# Side-chain edits in a minibinder against YbeY

The starting design was a 67-residue minibinder with three helices and a short C-terminal strand, modelled against the endoribonuclease YbeY of Chromobacterium violaceum.

Target: MKKAKRNPLLARLAGRLELTLDVRSDAAALPPPALIRRACQAALRRDVKQAQISIVIVDAAEGRQLNNDYRGKDYATNVLSFALNEGEPVEGLPLFGDLVLCAPVVEQEAAEQNKALMAHYAHLLVHGMLHLQGFDHEEDAEAEAMEVLETVIVKQLGYPDPYHEEHI

Starting design: QPIYLSFFLTVALLFARGEKAAEEFFERYLEERKGSASPAEIARLRRQFEALIEYFRKNGFTLRVRV

Computed backbone of the complex, before any changes:
Amino acid sequence: MKKAKRNPLLARLAGRLELTLDVRSDAAALPPPALIRRACQAALRRDVKQAQISIVIVDAAEGRQLNNDYRGKDYATNVLSFALNEGEPVEGLPLFGDLVLCAPVVEQEAAEQNKALMAHYAHLLVHGMLHLQGFDHEEDAEAEAMEVLETVIVKQLGYPDPYHEEHI
Amino acid sequence: QPIYLSFFLTVALLFARGEKAAEEFFERYLEERKGSASPAEIARLRRQFEALIEYFRKNGFTLRVRV
């Protein structure tokens, strides 16, 4: 019996993304590696030829330490994006970057926002990947453009609109 | 490890302290992998390191950290 082969198009997309995963959290409900890969691949823009991305999942103490060391903020945050080449691929270099997710913060936010935990992980992975590629949200126009793109990608992954808030 | 980030982010942070520190770290990293990494993988890592260092020489380095 022949083993099933990967879809050639998906294999081509997977060849563009080299992904490492380092789980340093004791959380019981972590995103499976397949979800992480799907979210990061979906967020990778077509003009990025090669990417080497590290995903690290941490608990609150390590998340707090990293946020304090690199942003001067002494609290754990949901995702930290460390971009090396400003999100612009340089000829001859892949896009390099690290995403650090803090599992307990992600869990707390999902609960507070009434989101499925895996949907929130998928959104934060897409969000972090866009930051690594140079998208930003410092100004209203940038924020709106980034949110529109995040919403398209997250919905393509099969999750609801991450910015849809219940209106009272 | 004292830096919990990817190998290339570690190289970049060490480059900011001095190019020699990044080179010394890279050579140690390769030495640790001589017995397990293929020659093609070693060559790929060296090309990527040299290209990254050249990029930093031309453009400088600023680590961008976003939330």

The binder's strand paired with the target's backbone at S81 and A83. Its first and third helices covered a hydrophobic surface including target F82, L84, L93 and F96, while its N-terminal loop reached target R24 and D98.

All structures and effects of edits were computed by structure prediction, not measured. Each trial was compared with the baseline, the best design up to that point.

## Trial 1: S6D

S6D, in the N-terminal loop, was predicted to weaken binding and was discarded. Serine had hydrogen-bonded to target D98 through both side chain and backbone. Aspartate kept only the backbone bond and placed one carboxylate beside another, which probably caused repulsion.

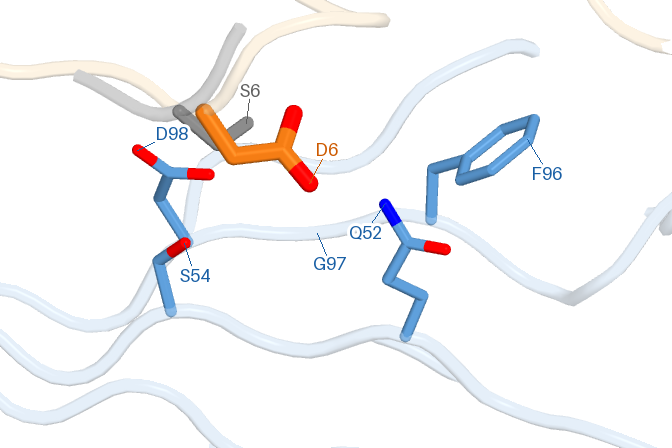
S6D near target S54 and D98, with the old side chain gray, the new one orange and target residues blue. Throughout, dashed lines are the polar contacts of just the one model drawn; some don't hold up in repeat predictions, and the text doesn't count them.

## Trial 2: L45R

L45R, in the third helix, left the ranking essentially unchanged and was not kept. Leucine had no persistent target contact, whereas arginine formed a salt bridge with target E18. Binder R44 already paired with that glutamate, so another partner may have added little.

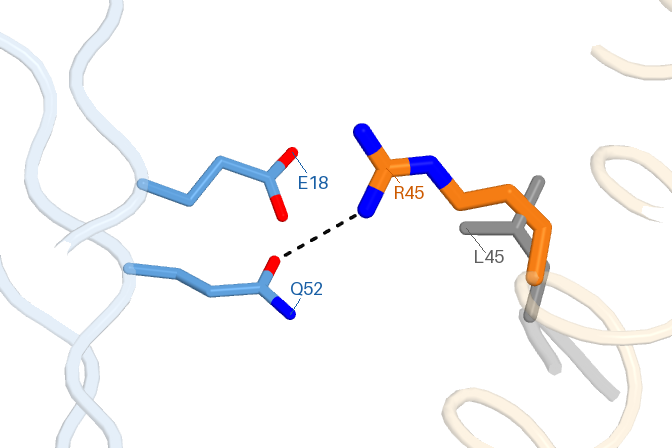
L45R with target E18 and Q52.

## Trial 3: Q48H and R66Y

Q48H and R66Y together came out level with the baseline, which stayed in place. In the third helix, histidine gave up glutamine's hydrogen bond to target Q52 and leaned against target L93 and P94. In the strand, tyrosine traded salt bridges with target D136 and E138 for broader packing against target S81, A83, H131 and D136.

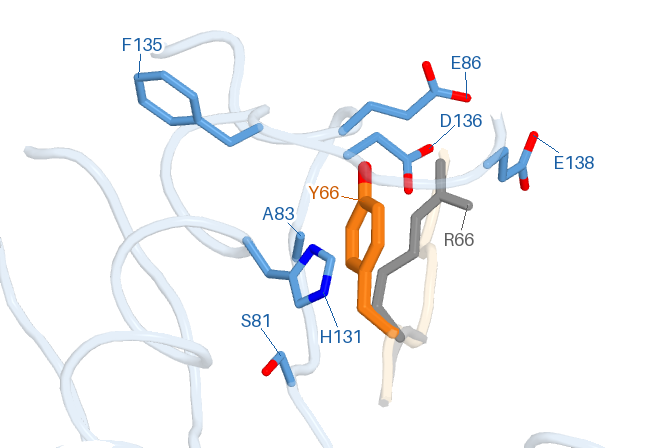
R66Y among target S81, A83, H131, D136 and E138.

## Trial 4: A51V and V67L

The pair A51V and V67L made no appreciable difference to the prediction and was dropped. Valine in the third helix touched target L93, as alanine had. The terminal leucine retained contact with target R71 and reached T77, but lost a backbone hydrogen bond to target H137.

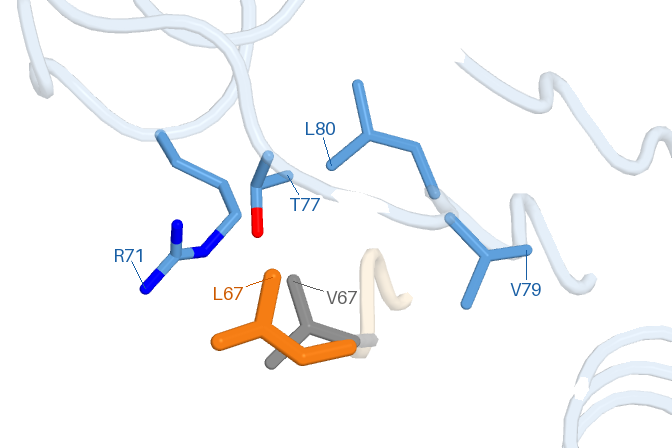
V67L beside target R71 and T77.

## Trial 5: F8Q and R44K

F8Q with R44K ranked lower and was set aside. Glutamine in the first helix replaced aromatic contact with target F96 by hydrogen bonds to target Q52 and G97. Lysine preserved the salt bridge to target E18. Losing the ring was the more plausible cause, although neither edit was tested alone.

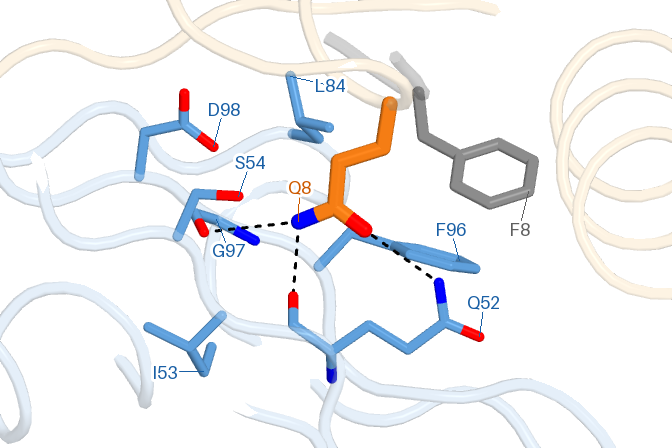
F8Q with target Q52, F96 and G97.

## Trial 6: R66Y

On its own, R66Y was predicted to strengthen binding, and it entered the baseline. The backbone pairing with target S81 survived, and the ring lay against target A83, H131 and D136. A broad aromatic face apparently suited this site better than arginine's exposed salt bridges. The result also suggested that Q48H had cancelled this benefit in trial 3.

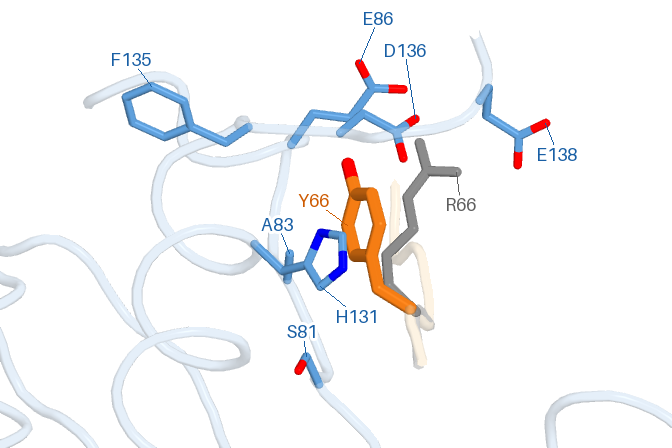
R66Y with target S81, A83, H131 and D136.

## Trial 7: Y4R, Y55L and L63V

Combining Y4R, Y55L and L63V put the design far behind in the prediction, and the set was rejected. Arginine lost tyrosine's packing against target R24 and E62 and brought a positive charge near R24. Leucine at 55 exchanged a hydrogen bond to target N85 for contact with N85 and L93. Valine, just before the strand, still reached target F82. The loss could not be assigned to one edit.

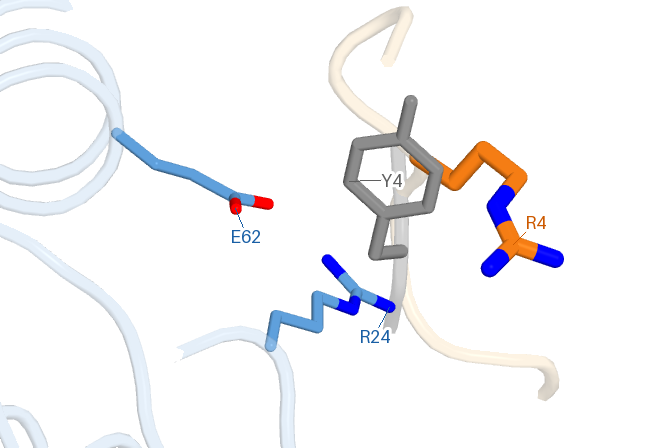
Y4R near target R24 and E62.

## Trial 8: Y4A, R44Y and T62N

A much lower rank followed Y4A, R44Y and T62N, and none was retained. Alanine kept only the backbone bond to target R24. Tyrosine at 44 replaced the salt bridge to target E18 with a neutral hydrogen bond and lost the bond to target Q52. Asparagine, in the loop before the strand, maintained backbone pairing with target N85. Lost packing and lost charge pairing may both have contributed.

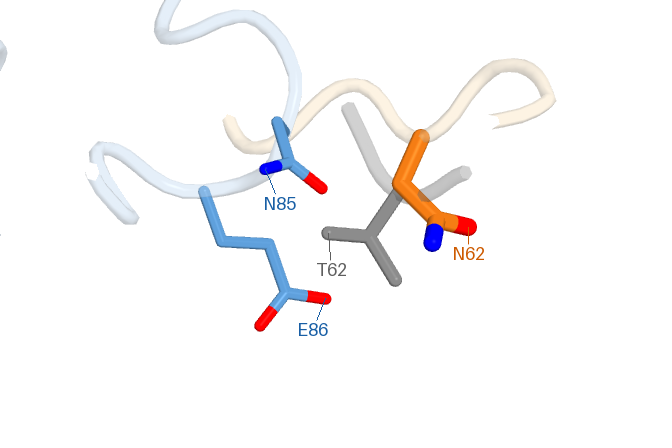
T62N beside target N85 and E86.

## Trial 9: Q48M and A51D

Q48M plus A51D came out behind, leaving the baseline unchanged. Methionine rested against target P94 and F96 but could not reproduce glutamine's hydrogen bond to target Q52. Aspartate kept alanine's contact with target L93 while adding charge beside that nonpolar residue. Either change could have been costly.

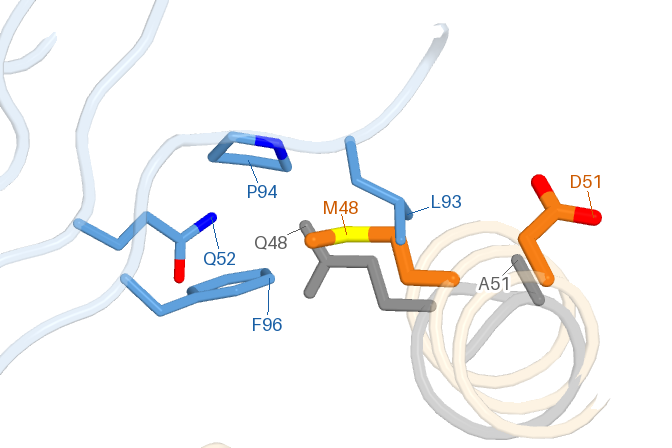
Q48M and A51D with target Q52, L93, P94 and F96.

## Trial 10: I3L and N59A

I3L and N59A ranked lower and were not adopted. Neither isoleucine nor leucine at position 3 engaged the target consistently, and alanine in the third helix only grazed target N85 and V90. These contacts did not explain the result, though binder Y4 also lost its packing against target R24 and E62.

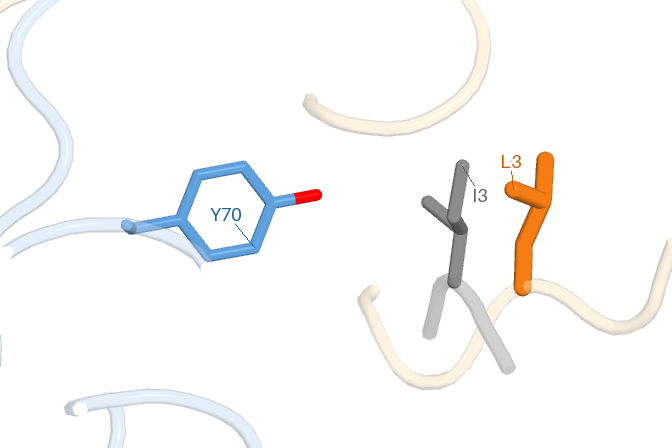
I3L with target Y70.

## Trial 11: L63V

L63V alone weakened predicted binding and was discarded. Leucine had rested on target F82, whereas valine merely brushed target A83 and L84. Binder F56 and F61 also lost contact with target L84. The shorter side chain probably filled this hydrophobic patch less well.

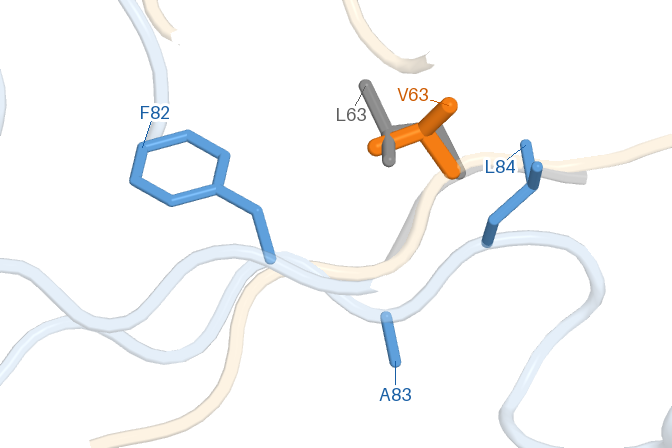
L63V with target F82, A83 and L84.

## Trial 12: L5A, T62E and Y66R

With L5A, T62E and Y66R, the design fell behind the baseline and was dropped. Alanine lost leucine's packing against target F82 and D98, while glutamate preserved the backbone bonds to target N85. Arginine formed salt bridges with target E86 and D136 but gave up the ring's contact with target A83. The decline agreed with trial 6, although the other edits may have shared in it.

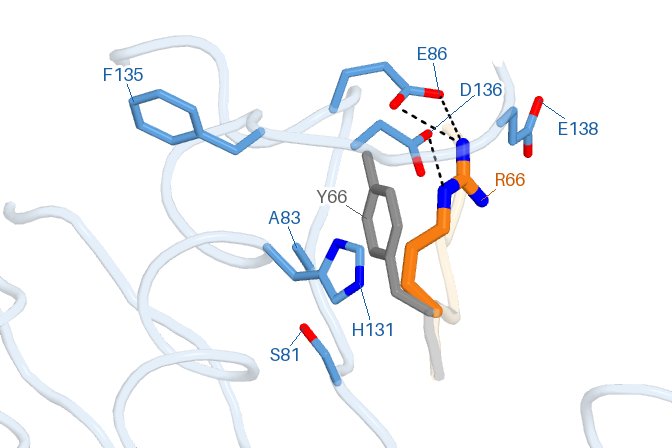
Y66R among target A83, E86, H131 and D136.

## Trial 13: L45R, A51D and Y55L

L45R, A51D and Y55L, all in the third helix, came out ahead and were carried forward. Arginine made no lasting target contact. Aspartate extended alanine's contact with target L93 to P94 and F96, and leucine lay against target N85, V90 and L93, giving up tyrosine's hydrogen bond to N85. Binder F8 gained contact with target Q52 and I53. A closer overall fit may have been responsible, as no edit could be credited separately.

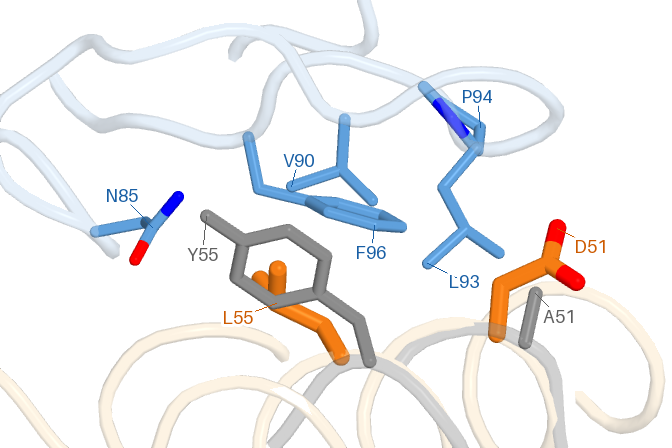
Y55L and A51D with target N85, V90, L93, P94 and F96, the old binder superimposed on the new pose.

## Trial 14: Y4R and K58R

Y4R with K58R ranked higher and became the baseline. Tyrosine at 4 had by now retained only its backbone bond to target R24. Arginine kept that bond and added a salt bridge to target D22, despite R24's nearby positive charge. In the third helix, K58 had scarcely reached the target, whereas R58 contacted target V90 and L93 and hydrogen-bonded to the backbone of target E91. Either arginine could have supplied the gain.

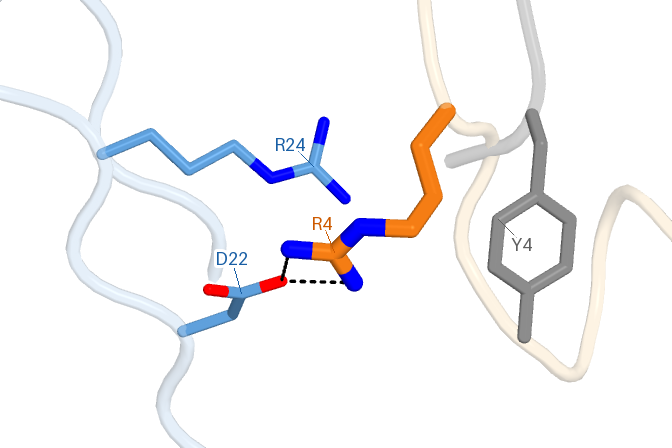
Y4R with target D22 and R24.

## Trial 15: I3H and T62Y

I3H and T62Y were predicted to strengthen binding, and both were kept. Histidine exchanged isoleucine's packing against target E62, Q65 and L66 for a hydrogen bond to target D69. Tyrosine lost the hydrogen bonds to the backbone of target N85 and E86 but spread along target A83 through E86. The wider coverage, the new polar contact or both may have helped.

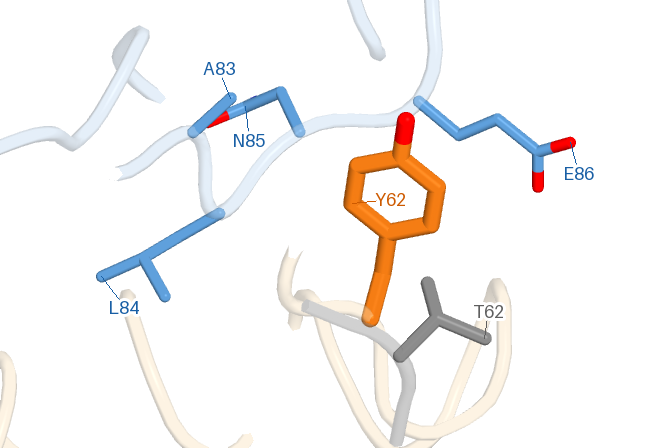
T62Y along target A83, L84, N85 and E86.

## Trial 16: Q48M

Q48M by itself ranked far lower and was rejected. The hydrogen bond to target Q52 gave way to a marginal contact, and binder F56 and Y62 lost their hold on target L84. Glutamine's amide probably helped position the third helix, consistent with the results of trials 3 and 9.

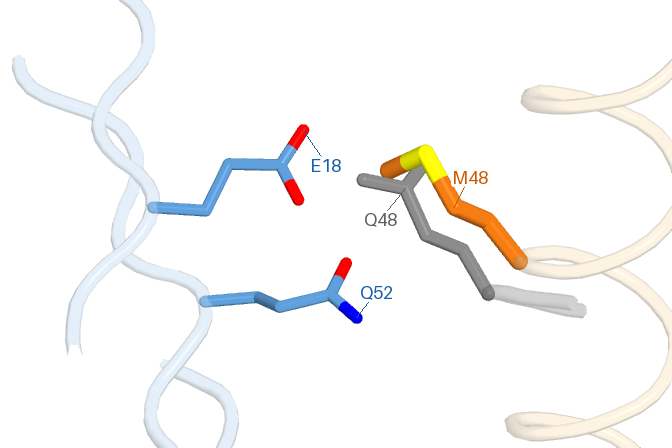
Q48M near target E18 and Q52.

## Trial 17: P2R and K20A

The prediction was about the same after P2R and K20A, so the baseline stood. Neither position, one near the N-terminus and the other in the second helix, engaged the target consistently before or after, which probably explained the lack of effect.

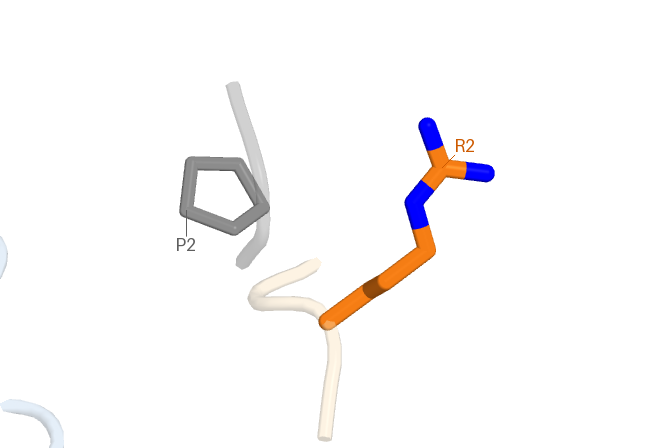
P2R, with the old binder superimposed on the new pose and no target residue near enough to show.

## Trial 18: Q48M and L63V

Together, Q48M and L63V came out far behind and were discarded. Methionine touched target Q52 without hydrogen-bonding to it. Valine retained leucine's contacts with target F82 and L84, but binder A12 lost contact with L84. Each edit had already ranked lower alone, and the lost hydrogen bond was again a likely contributor.

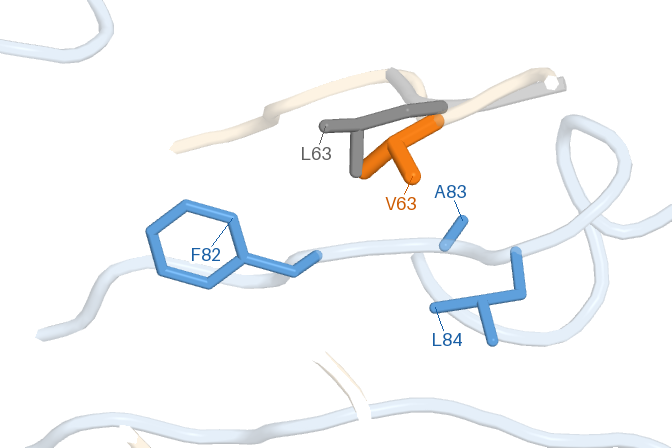
L63V beside target F82, A83 and L84.

## The final design

The best design, from trial 15, carried I3H, Y4R, L45R, A51D, Y55L, K58R, T62Y and R66Y. It ranked far higher than the starting design, and its interface was predicted with confidence.

Final design: QPHRLSFFLTVALLFARGEKAAEEFFERYLEERKGSASPAEIARRRRQFEDLIELFRRNGFYLRVYV

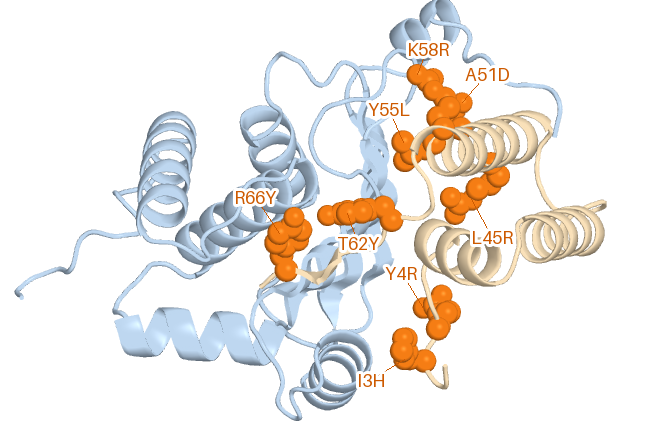
The final complex, with the target pale blue, the binder pale orange and side chains that differ from the start as orange spheres.

## What the target wants from a binder

The predictions favored a strand paired with target S81 and A83, with tyrosine at binder position 66 against target H131 and D136. They also favored hydrophobic coverage of target F82, L84 and F96, supplied by binder F8, L9, L52, F56 and L63. At position 63, leucine was preferred to valine.

Among polar contacts, the best supported were binder Q48 with target Q52 and binder S6 with target D98. Binder R44 paired with target E18 in the final design, though its contribution was never isolated. H3, R4, D51, L55, R58 and Y62 were favored only in combination, and R4, D51 and L55 also appeared in sets that ranked lower.

The predictions argued against an acidic side chain beside target D98, methionine at binder position 48 and a shortened side chain at 63. They gave no reason to expect stronger binding from a second salt bridge to target E18 alone.